The target was a Roadblock/LAMTOR2 domain-containing protein.

Target sequence: MSPQTRSVENWTLQPLTDFVREASVRLVLVLTPSGQVLAQSGFSRAVDVMSAAALAAAIVATTGELARQLQQPPFAALSHQGPKHGFFLATFTSDRGTLAVLAVYDLDVSSLGLVQLFYEQLAADLKAASPKTTVPKQVLAADFERELTDSLNTLFGR

Starting binder, a 64-residue minibinder: MSFEDLSPEGKEYLEELRDEALEGFKELKEYLKEKGYSPEIIREVLRMFAKSAQSEMLMIIAND

Folding the sequences together gives this model.
């Protein structure tokens, strides 16, 4: 049974679902550089999504600064492989802004090559499906987001 | 849809998620402090955590 893909921006749902199936990844996130998660699959606890998204966004930020200091273009992708699992983190530009994809996969059933191949399809599909200049929905939902932000601020204040 | 429009089960789940997010936030903060990261880096990572927590809550509300 494939993990259920969940999304707050529906245009991401089908492309991510296809990616999870075709690349055989265990965990995936689609996020903004600020840590906003647009879609996810494979996580059992929401707090694990929060931690993974924050750390992935931080990796994107720090590798971007590294490229700048080395006077290189931004690195498009990062991969790391241990004995049993692989890690893939890549960014692409879309009309929705810069997006990052974090994928974790088991070396038993997948590979960096397979993940990279279907990531290219995912990025292309997300670019094609992404809304153009979609601020109107965010503007209309501003009070709703503010209510959630106030709830998060309460969390910080305990 | 707003928090007040959620089912009783949805409201209870979001309250549990808030508690989990607060605990996770504190754990990440202490971890980064223990590792000696600068206050600026710690603040930025925690802000990203808070943003992702907001996303998780929106995901629940959008799917209730």
């Amino acid at each position: 049974m494939s993990p259920q893909t969940r999304s707050v921006e529906n245009w991401t749902l089908q492309p991510l679902t296809d990616f999870v199936r075709e690349a055989s990844v265990r965990l995936v996130l689609v996020l903004t550089p600020s840590g906003q998660v647009l879609a996810q699959s494979g996580f059992s606890r929401a707090v694990d999504v929060m931690s993974a998204a924050a750390l992935a966004a931080a990796i994107v930020a720090t590798t971007g600064e590294l490229a700048r200091q080395l006077q290189q273009p931004p690195f498009a992708a990062l991969s790391h492989q241990g004995p049993k699992h692989g890690f893939f983190l890549a960014t692409f530009t879309s009309d929705r802004g810069t997006l990052a994809v974090l994928a974790v996969y088991d070396l038993d059933v997948s590979s960096l090559g397979l993940v990279q191949l279907f990531y290219e399809q995912l990025a292309a599909d997300l670019k094609a499906a992404s809304p153009k200049t979609t601020v109107p929905k965010q503007v209309l939902a501003a009070d709703f987001e503010r209510e959630l932000t106030d709830s998060l601020n309460t969390l910080f204040g305990r | 849809m707003s928090f007040e429009d959620l089912s009783p089960e949805g409201k209870e789940y979001l309250e549990e998620l808030r508690d989990e997010a607060l605990e996770g936030f504190k754990e990440l903060k202490e971890y980064l402090k223990e590792k000696g990261y600068s206050p600026e880096i710690i603040r930025e990572v925690l802000r990203m955590f808070a943003k992702s927590a907001q996303s998780e809550m929106l995901m629940i509300i959008a799917n209730d």

All structures and effects described here were computed by modelling the interface, not measured.

The first variant swapped phenylalanine 25 to tyrosine, lysine 51 to arginine and methionine 59 to isoleucine. On the target, Phe25 had touched Phe156, Lys51 had lain against Gly35 and Gln36, and Met59 had reached Arg6, Ser7, Val8 and Gln40. Predicted affinity was lower, and the starting binder remained the working design. The variant could not be placed reliably, and no single swap could be blamed.

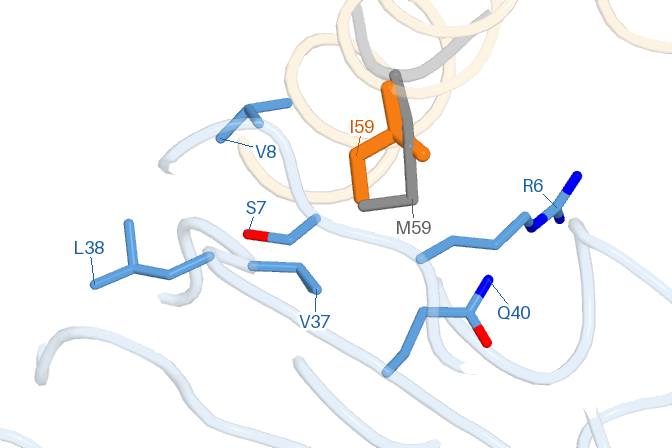
Methionine 59 to isoleucine near the target's Arg6, Val8 and Gln40, with the old side chain gray, the new one orange and target residues blue. The close-ups each come from a single predicted structure, whose polar contacts are dashed; only those that persist from model to model count as bonds in the text.

Next came glutamate 30 to lysine, serine 52 to alanine and leucine 58 to glutamate. Glu30 had no steady partner, Ser52 hydrogen-bonded to the backbone of the target's Met50, and Leu58 grazed the target's Val8. Computed binding went down sharply. The binder's position became uncertain. A charge beside a valine might have been costly, but the three effects could not be separated.

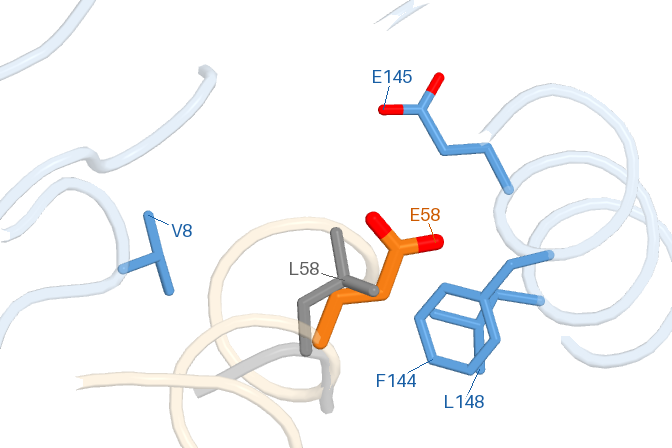
Leucine 58 to glutamate, laid onto the earlier pose, with the target's Val8, Phe144 and Leu148.

Valine 45 to threonine altered a residue that only brushed the target's Ala54 and Ala58. Predicted affinity stayed about level, and the swap was not kept. Threonine settled against both alanines, and its close resemblance to valine in shape probably made the exchange easy.

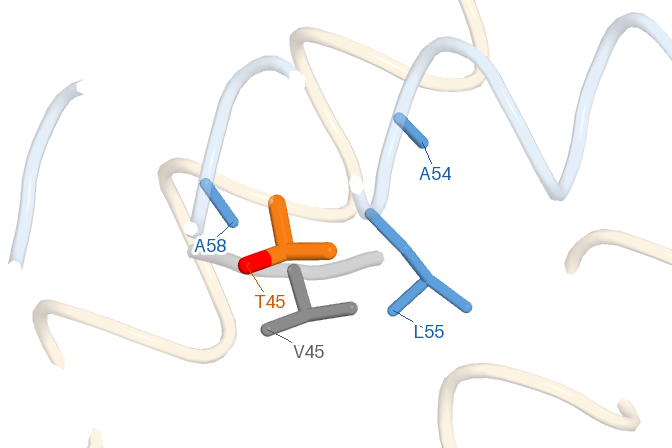
Valine 45 to threonine beside the target's Ala54, Leu55 and Ala58.

Lysine 51 to proline replaced the side chain lying along the target's Gly35 and Gln36. This variant was predicted to bind far worse. No dependable pose emerged. Proline lacks the backbone amide hydrogen that a helix needs, so it probably distorted the binder's second helix, which supplied most of the interface.

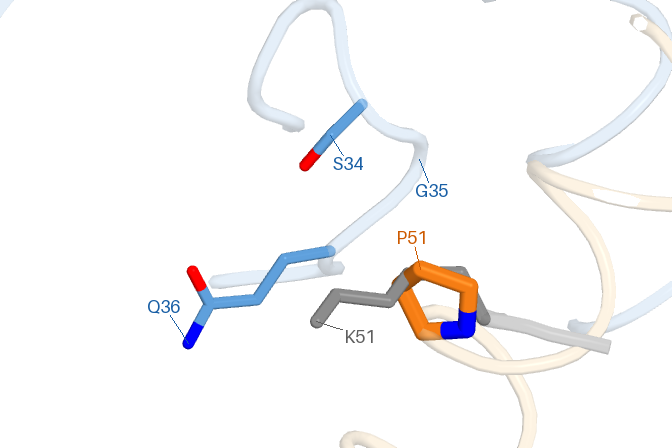
Lysine 51 to proline near the target's Ser34, Gly35 and Gln36.

Methionine 59 to tyrosine changed the residue that met the target's Arg6, Ser7, Val8 and Gln40. The swap was computed to be unfavorable. Tyrosine kept only Arg6 and Ser7, and the pose shifted, with the binder's Glu56 gaining a salt bridge to Arg6 but leaving the target's Val49. The rigid ring may have been too bulky for this spot.

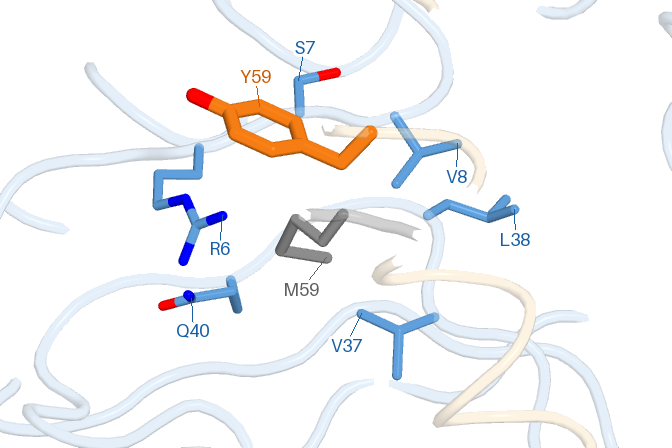
Methionine 59 to tyrosine with the target's Arg6, Ser7, Val8 and Gln40.

Another variant combined glutamate 20 to tyrosine, alanine 50 to serine and glutamate 56 to arginine. Glu20 and Ala50 had lightly touched the target's Val47 and Leu152, respectively, while Glu56 rested on its Ala46, Val49 and Met50. The set was predicted to diminish binding greatly. The complex had no clear arrangement. Arginine may have suited that nonpolar patch poorly, especially near the target's Arg6, though either other swap could have contributed.

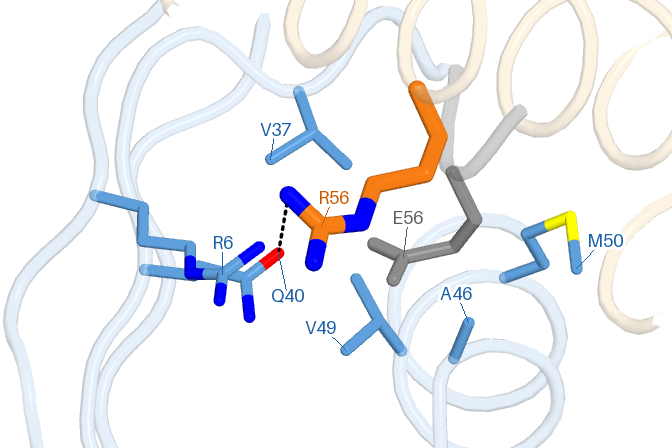
Glutamate 56 to arginine among the target's Arg6, Ala46, Val49 and Met50.

Glutamate 20 to phenylalanine was tried alone, at the position that skimmed the target's Val47. Predicted affinity was much lower. Without a trustworthy pose, the contacts offered no explanation. Still, both variants with a ring here had fared badly, suggesting that light contact did not mean room for bulk.

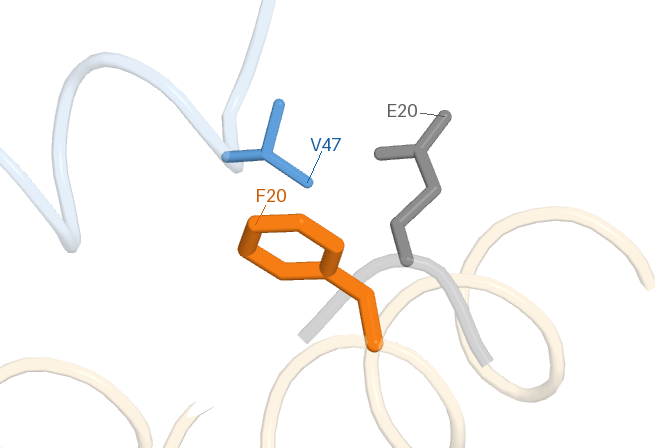
Glutamate 20 to phenylalanine next to the target's Val47.

Aspartate 19 to arginine reversed a charge on the binder's first helix, at a residue with no lasting target contact. Computed binding hardly moved, and the swap was set aside. Arginine found no partner either, presumably because the position faced solvent.

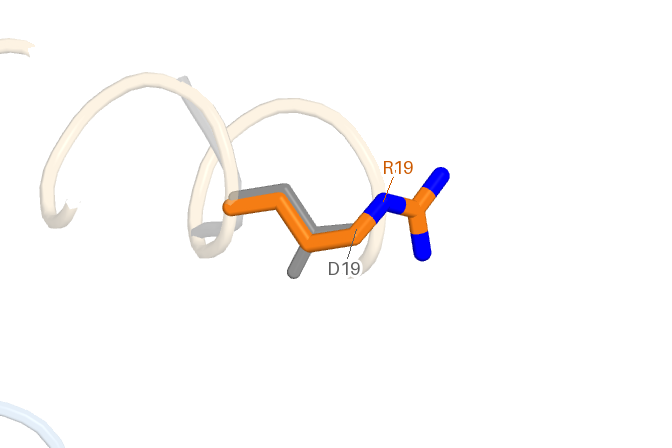
Aspartate 19 to arginine, with the old binder laid onto the new pose and no target residue close enough to draw.

Phenylalanine 49 to tyrosine added a hydroxyl to the ring resting on the target's Met50 and Ser51. The variant was predicted to bind about as well, and phenylalanine stayed. Tyrosine held those contacts and also reached the target's Ala54, so the shared ring was likely what mattered.

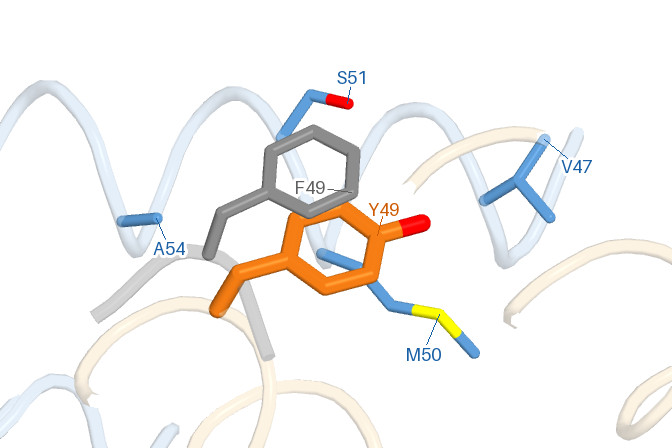
Phenylalanine 49 to tyrosine against the target's Met50, Ser51 and Ala54.

Methionine 48 to alanine, lysine 51 to asparagine and glutamate 56 to glutamine came together. On the target, Met48 had covered Ser34, Ala54, Ala57 and Ala58, Lys51 had met Gly35 and Gln36, and Glu56 had sat on Ala46, Val49 and Met50. Predicted affinity was higher, and this became the working design.

The pose shifted, bringing the binder's Leu58 onto the target's Val8. Ala48 touched only the target's Ala54, Asn51 hydrogen-bonded to the backbone of its Ser34, and Gln56 kept the nonpolar patch while hydrogen-bonding to its Gln40. Less bulk and fewer charges may have let the helix seat better, but the credit belonged to the set.

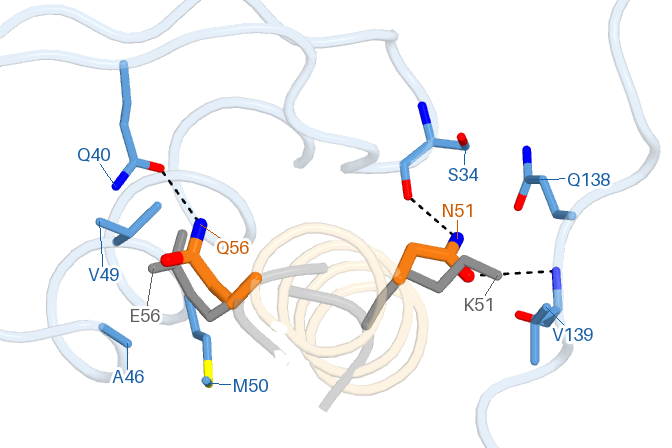
Glutamate 56 to glutamine and lysine 51 to asparagine, with the target's Ser34, Gln40, Val49 and Met50.

Lysine 26 to proline affected a first-helix residue that made no consistent contact. Computed binding went down. Proline made none either, so the cost probably came from disturbing the helix that positioned its neighbors.

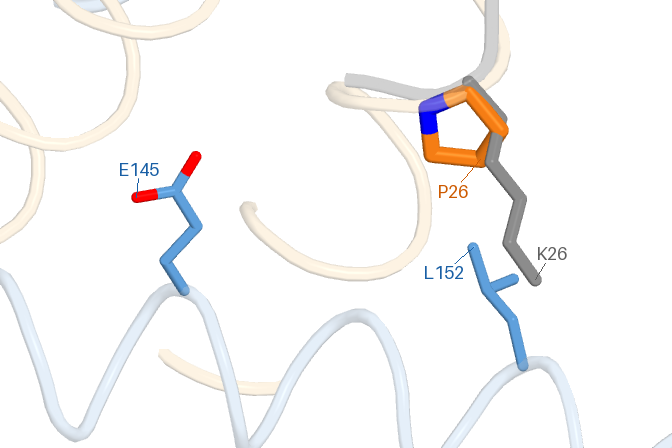
Lysine 26 to proline with the target's Glu145 and Leu152.

Leucine 22 to alanine trimmed a side chain that leaned on the target's Leu148. The effect on predicted binding was negligible, and leucine was retained. Alanine just grazed the target's Glu147, while the binder's Ala21 picked up the target's Phe144, perhaps offsetting the loss.

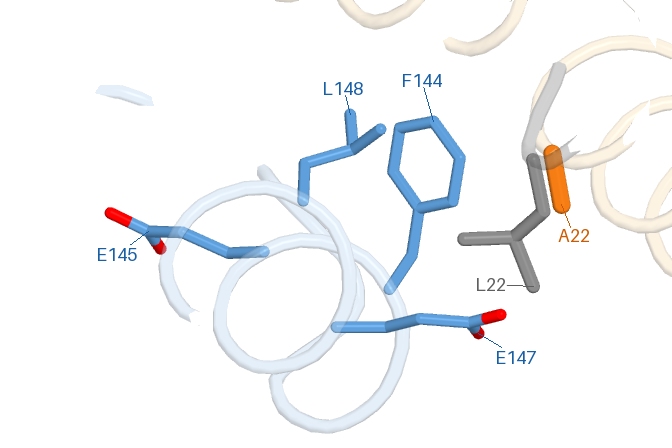
Leucine 22 to alanine near the target's Phe144, Glu147 and Leu148.

The next variant carried leucine 46 to phenylalanine, glutamine 56 to asparagine and methionine 59 to leucine. Leu46 had no regular partner, Gln56 bridged the target's Gln40 and the Met50 patch, and Met59 spanned the target's Arg6 to Val8, Val37, Ala39 and Gln40. The combination was computed to be strongly unfavorable. Its placement was unresolved. Asparagine may have been too short for the patch, but that swap was not tested alone.

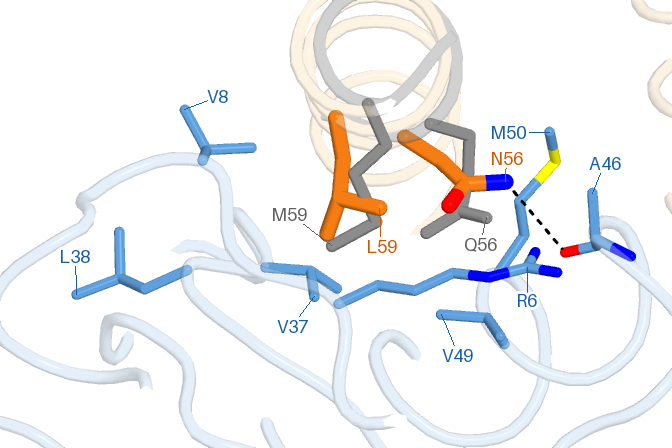
Methionine 59 to leucine and glutamine 56 to asparagine, with the target's Arg6, Val8, Val37 and Met50.

Serine 52 to alanine then returned by itself. Ser52 had been hydrogen-bonding to the backbone of the target's Met50 and, through its own backbone, to the target's Gly35. The swap was predicted to boost binding and joined the working design. Alanine kept the Gly35 bond and nestled against Met50, while the binder's Met59 lost the target's Val37. A small, nonpolar, helix-favoring residue apparently served better than the hydroxyl. The earlier loss involving this swap therefore probably reflected its companions or the older background.

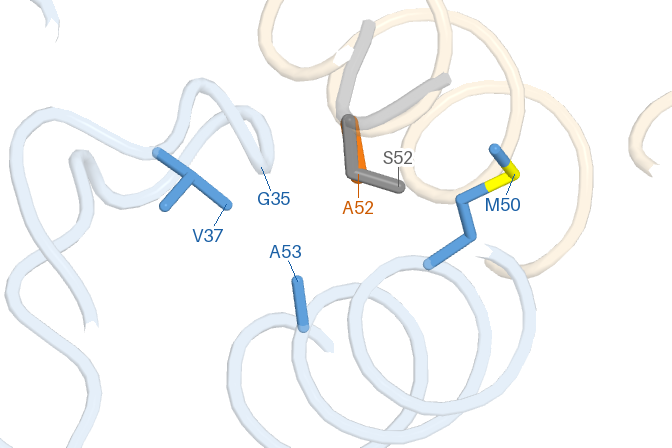
Serine 52 to alanine beside the target's Gly35, Val37 and Met50.

Leucine 17 to methionine, glutamine 56 to methionine and methionine 59 to threonine followed. On the target, Leu17 had touched Met50, Gln56 had met Gln40, Ala46, Val49 and Met50, and Met59 had covered Arg6 to Val8 and Gln40. Computed binding went up, and all three were carried forward.

Met17 added the target's Ala46, and Thr59 lay along its Ser7, Val8 and Glu9. Met56 gave up the Gln40 hydrogen bond but extended to the target's Ser7 and Val37, plausibly a better match for a largely nonpolar surface. The binder's Lys26 also gained a salt bridge to the target's Glu145. This comparison alone could not apportion the gain.

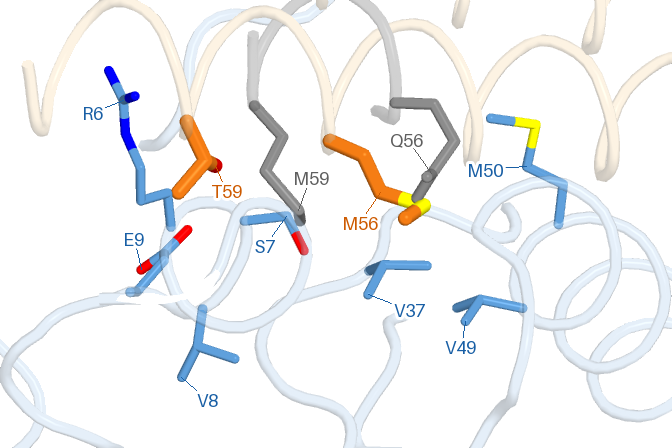
Glutamine 56 to methionine and methionine 59 to threonine, with the target's Ser7, Val8, Val37 and Met50.

Phenylalanine 25 to tyrosine was revisited alone, with Phe25 now against the target's Phe144, Glu145 and Leu148. Predicted affinity was essentially unchanged, so phenylalanine remained. Tyrosine stayed on Phe144 and hydrogen-bonded to its backbone but lost the other contacts, apparently an even trade.

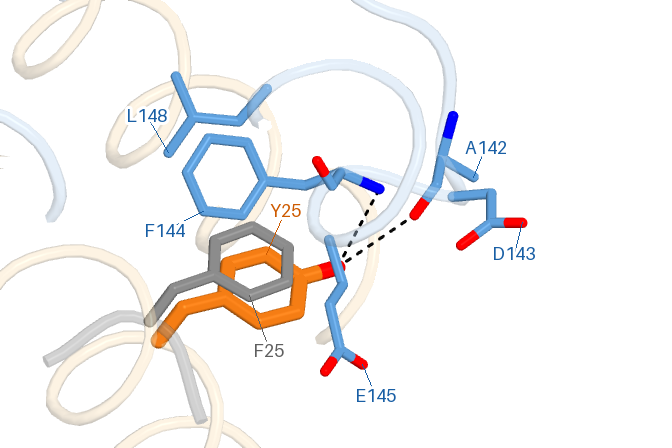
Phenylalanine 25 to tyrosine near the target's Phe144, Glu145 and Leu148.

Methionine 56 to glutamine reversed an earlier swap, removing the side chain that spanned the target's Ser7, Val37, Ala46, Val49 and Met50. The variant was predicted to bind much worse. Glutamine regained the hydrogen bond to Gln40 but otherwise held only Val49 and Met50, and the binder's Ser55 and Thr59 lost contacts too. In this background, broad nonpolar packing seemed worth far more than that bond.

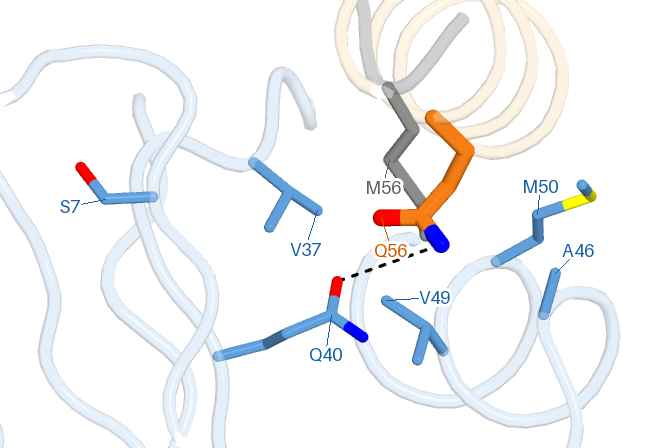
Methionine 56 to glutamine among the target's Val37, Gln40, Val49 and Met50.

Arginine 43 to tryptophan replaced a residue lying on the target's Ala142 and Phe144. Computed binding held steady, and the swap was not adopted. Tryptophan met the target's Leu152 and Phe156 instead, and the binder's Leu46 lost Phe144, so one patch seemingly substituted for another.

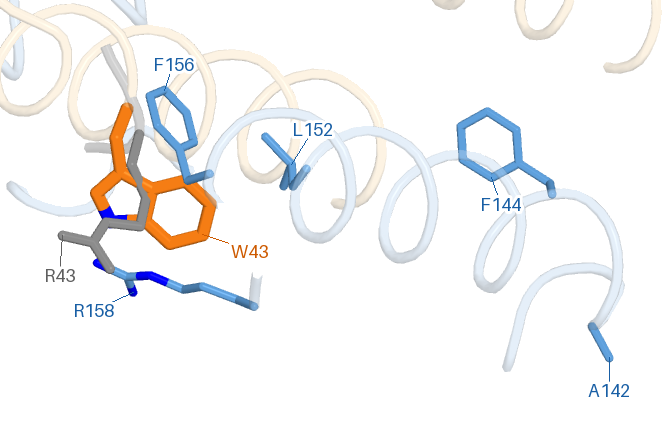
Arginine 43 to tryptophan with the target's Ala142, Phe144, Leu152 and Phe156.

Methionine 17 to valine shortened the side chain touching the target's Ala46 and Met50. Predicted affinity was higher, and the swap was kept. Valine touched only Ala46, but the binder's Glu20 gained hydrogen bonds to the backbone of the target's Ala46 and Val47, and Asn51 to that of the target's Leu140. Although the binder's Leu22 and Phe25 left the target's Leu148, the smaller residue may have let the first helix settle more favorably.

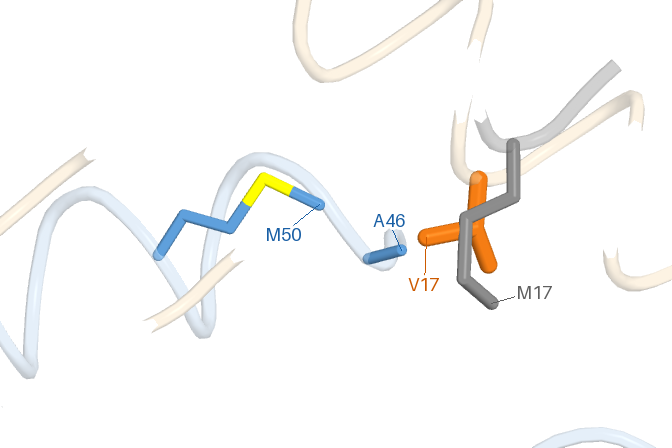
Methionine 17 to valine beside the target's Ala46 and Met50.

That variant was the best overall, with a confidently modelled interface and far higher predicted affinity than the start. It carried Val17, Ala48, Asn51, Ala52, Met56 and Thr59.

Final binder: MSFEDLSPEGKEYLEEVRDEALEGFKELKEYLKEKGYSPEIIREVLRAFANAAQSMMLTIIAND

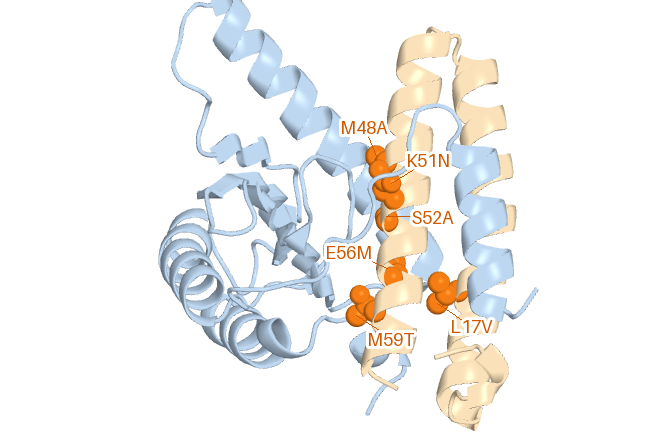
The final complex, with the target pale blue, the binder pale orange and side chains that differ from the start as orange spheres.

For this target, the predictions favored nonpolar cover around its Met50, supplied by the binder's Ala21, an aromatic ring at 49, Ala52, Ala53 and especially Met56, which also reached the target's Val37 and Val49. They favored compact side chains at binder positions 17 and 52. Ala48 and Thr59 fitted that pattern, although each arrived with other swaps.

Around this core, the favored design bonded to the target's backbone, with the binder's Glu20 meeting Ala46 and Val47, Asn51 meeting Ser34 and Leu140, Ala52 meeting Gly35, and Ser55 meeting Val37. The target's Phe144, Leu152 and Phe156 offered further packing, and binder positions 22, 25 and 43 tolerated the alternatives tried. The predictions argued against proline in either helix, aromatic rings at binder positions 20 and 59, and giving up methionine's nonpolar reach at 56 for a hydrogen bond.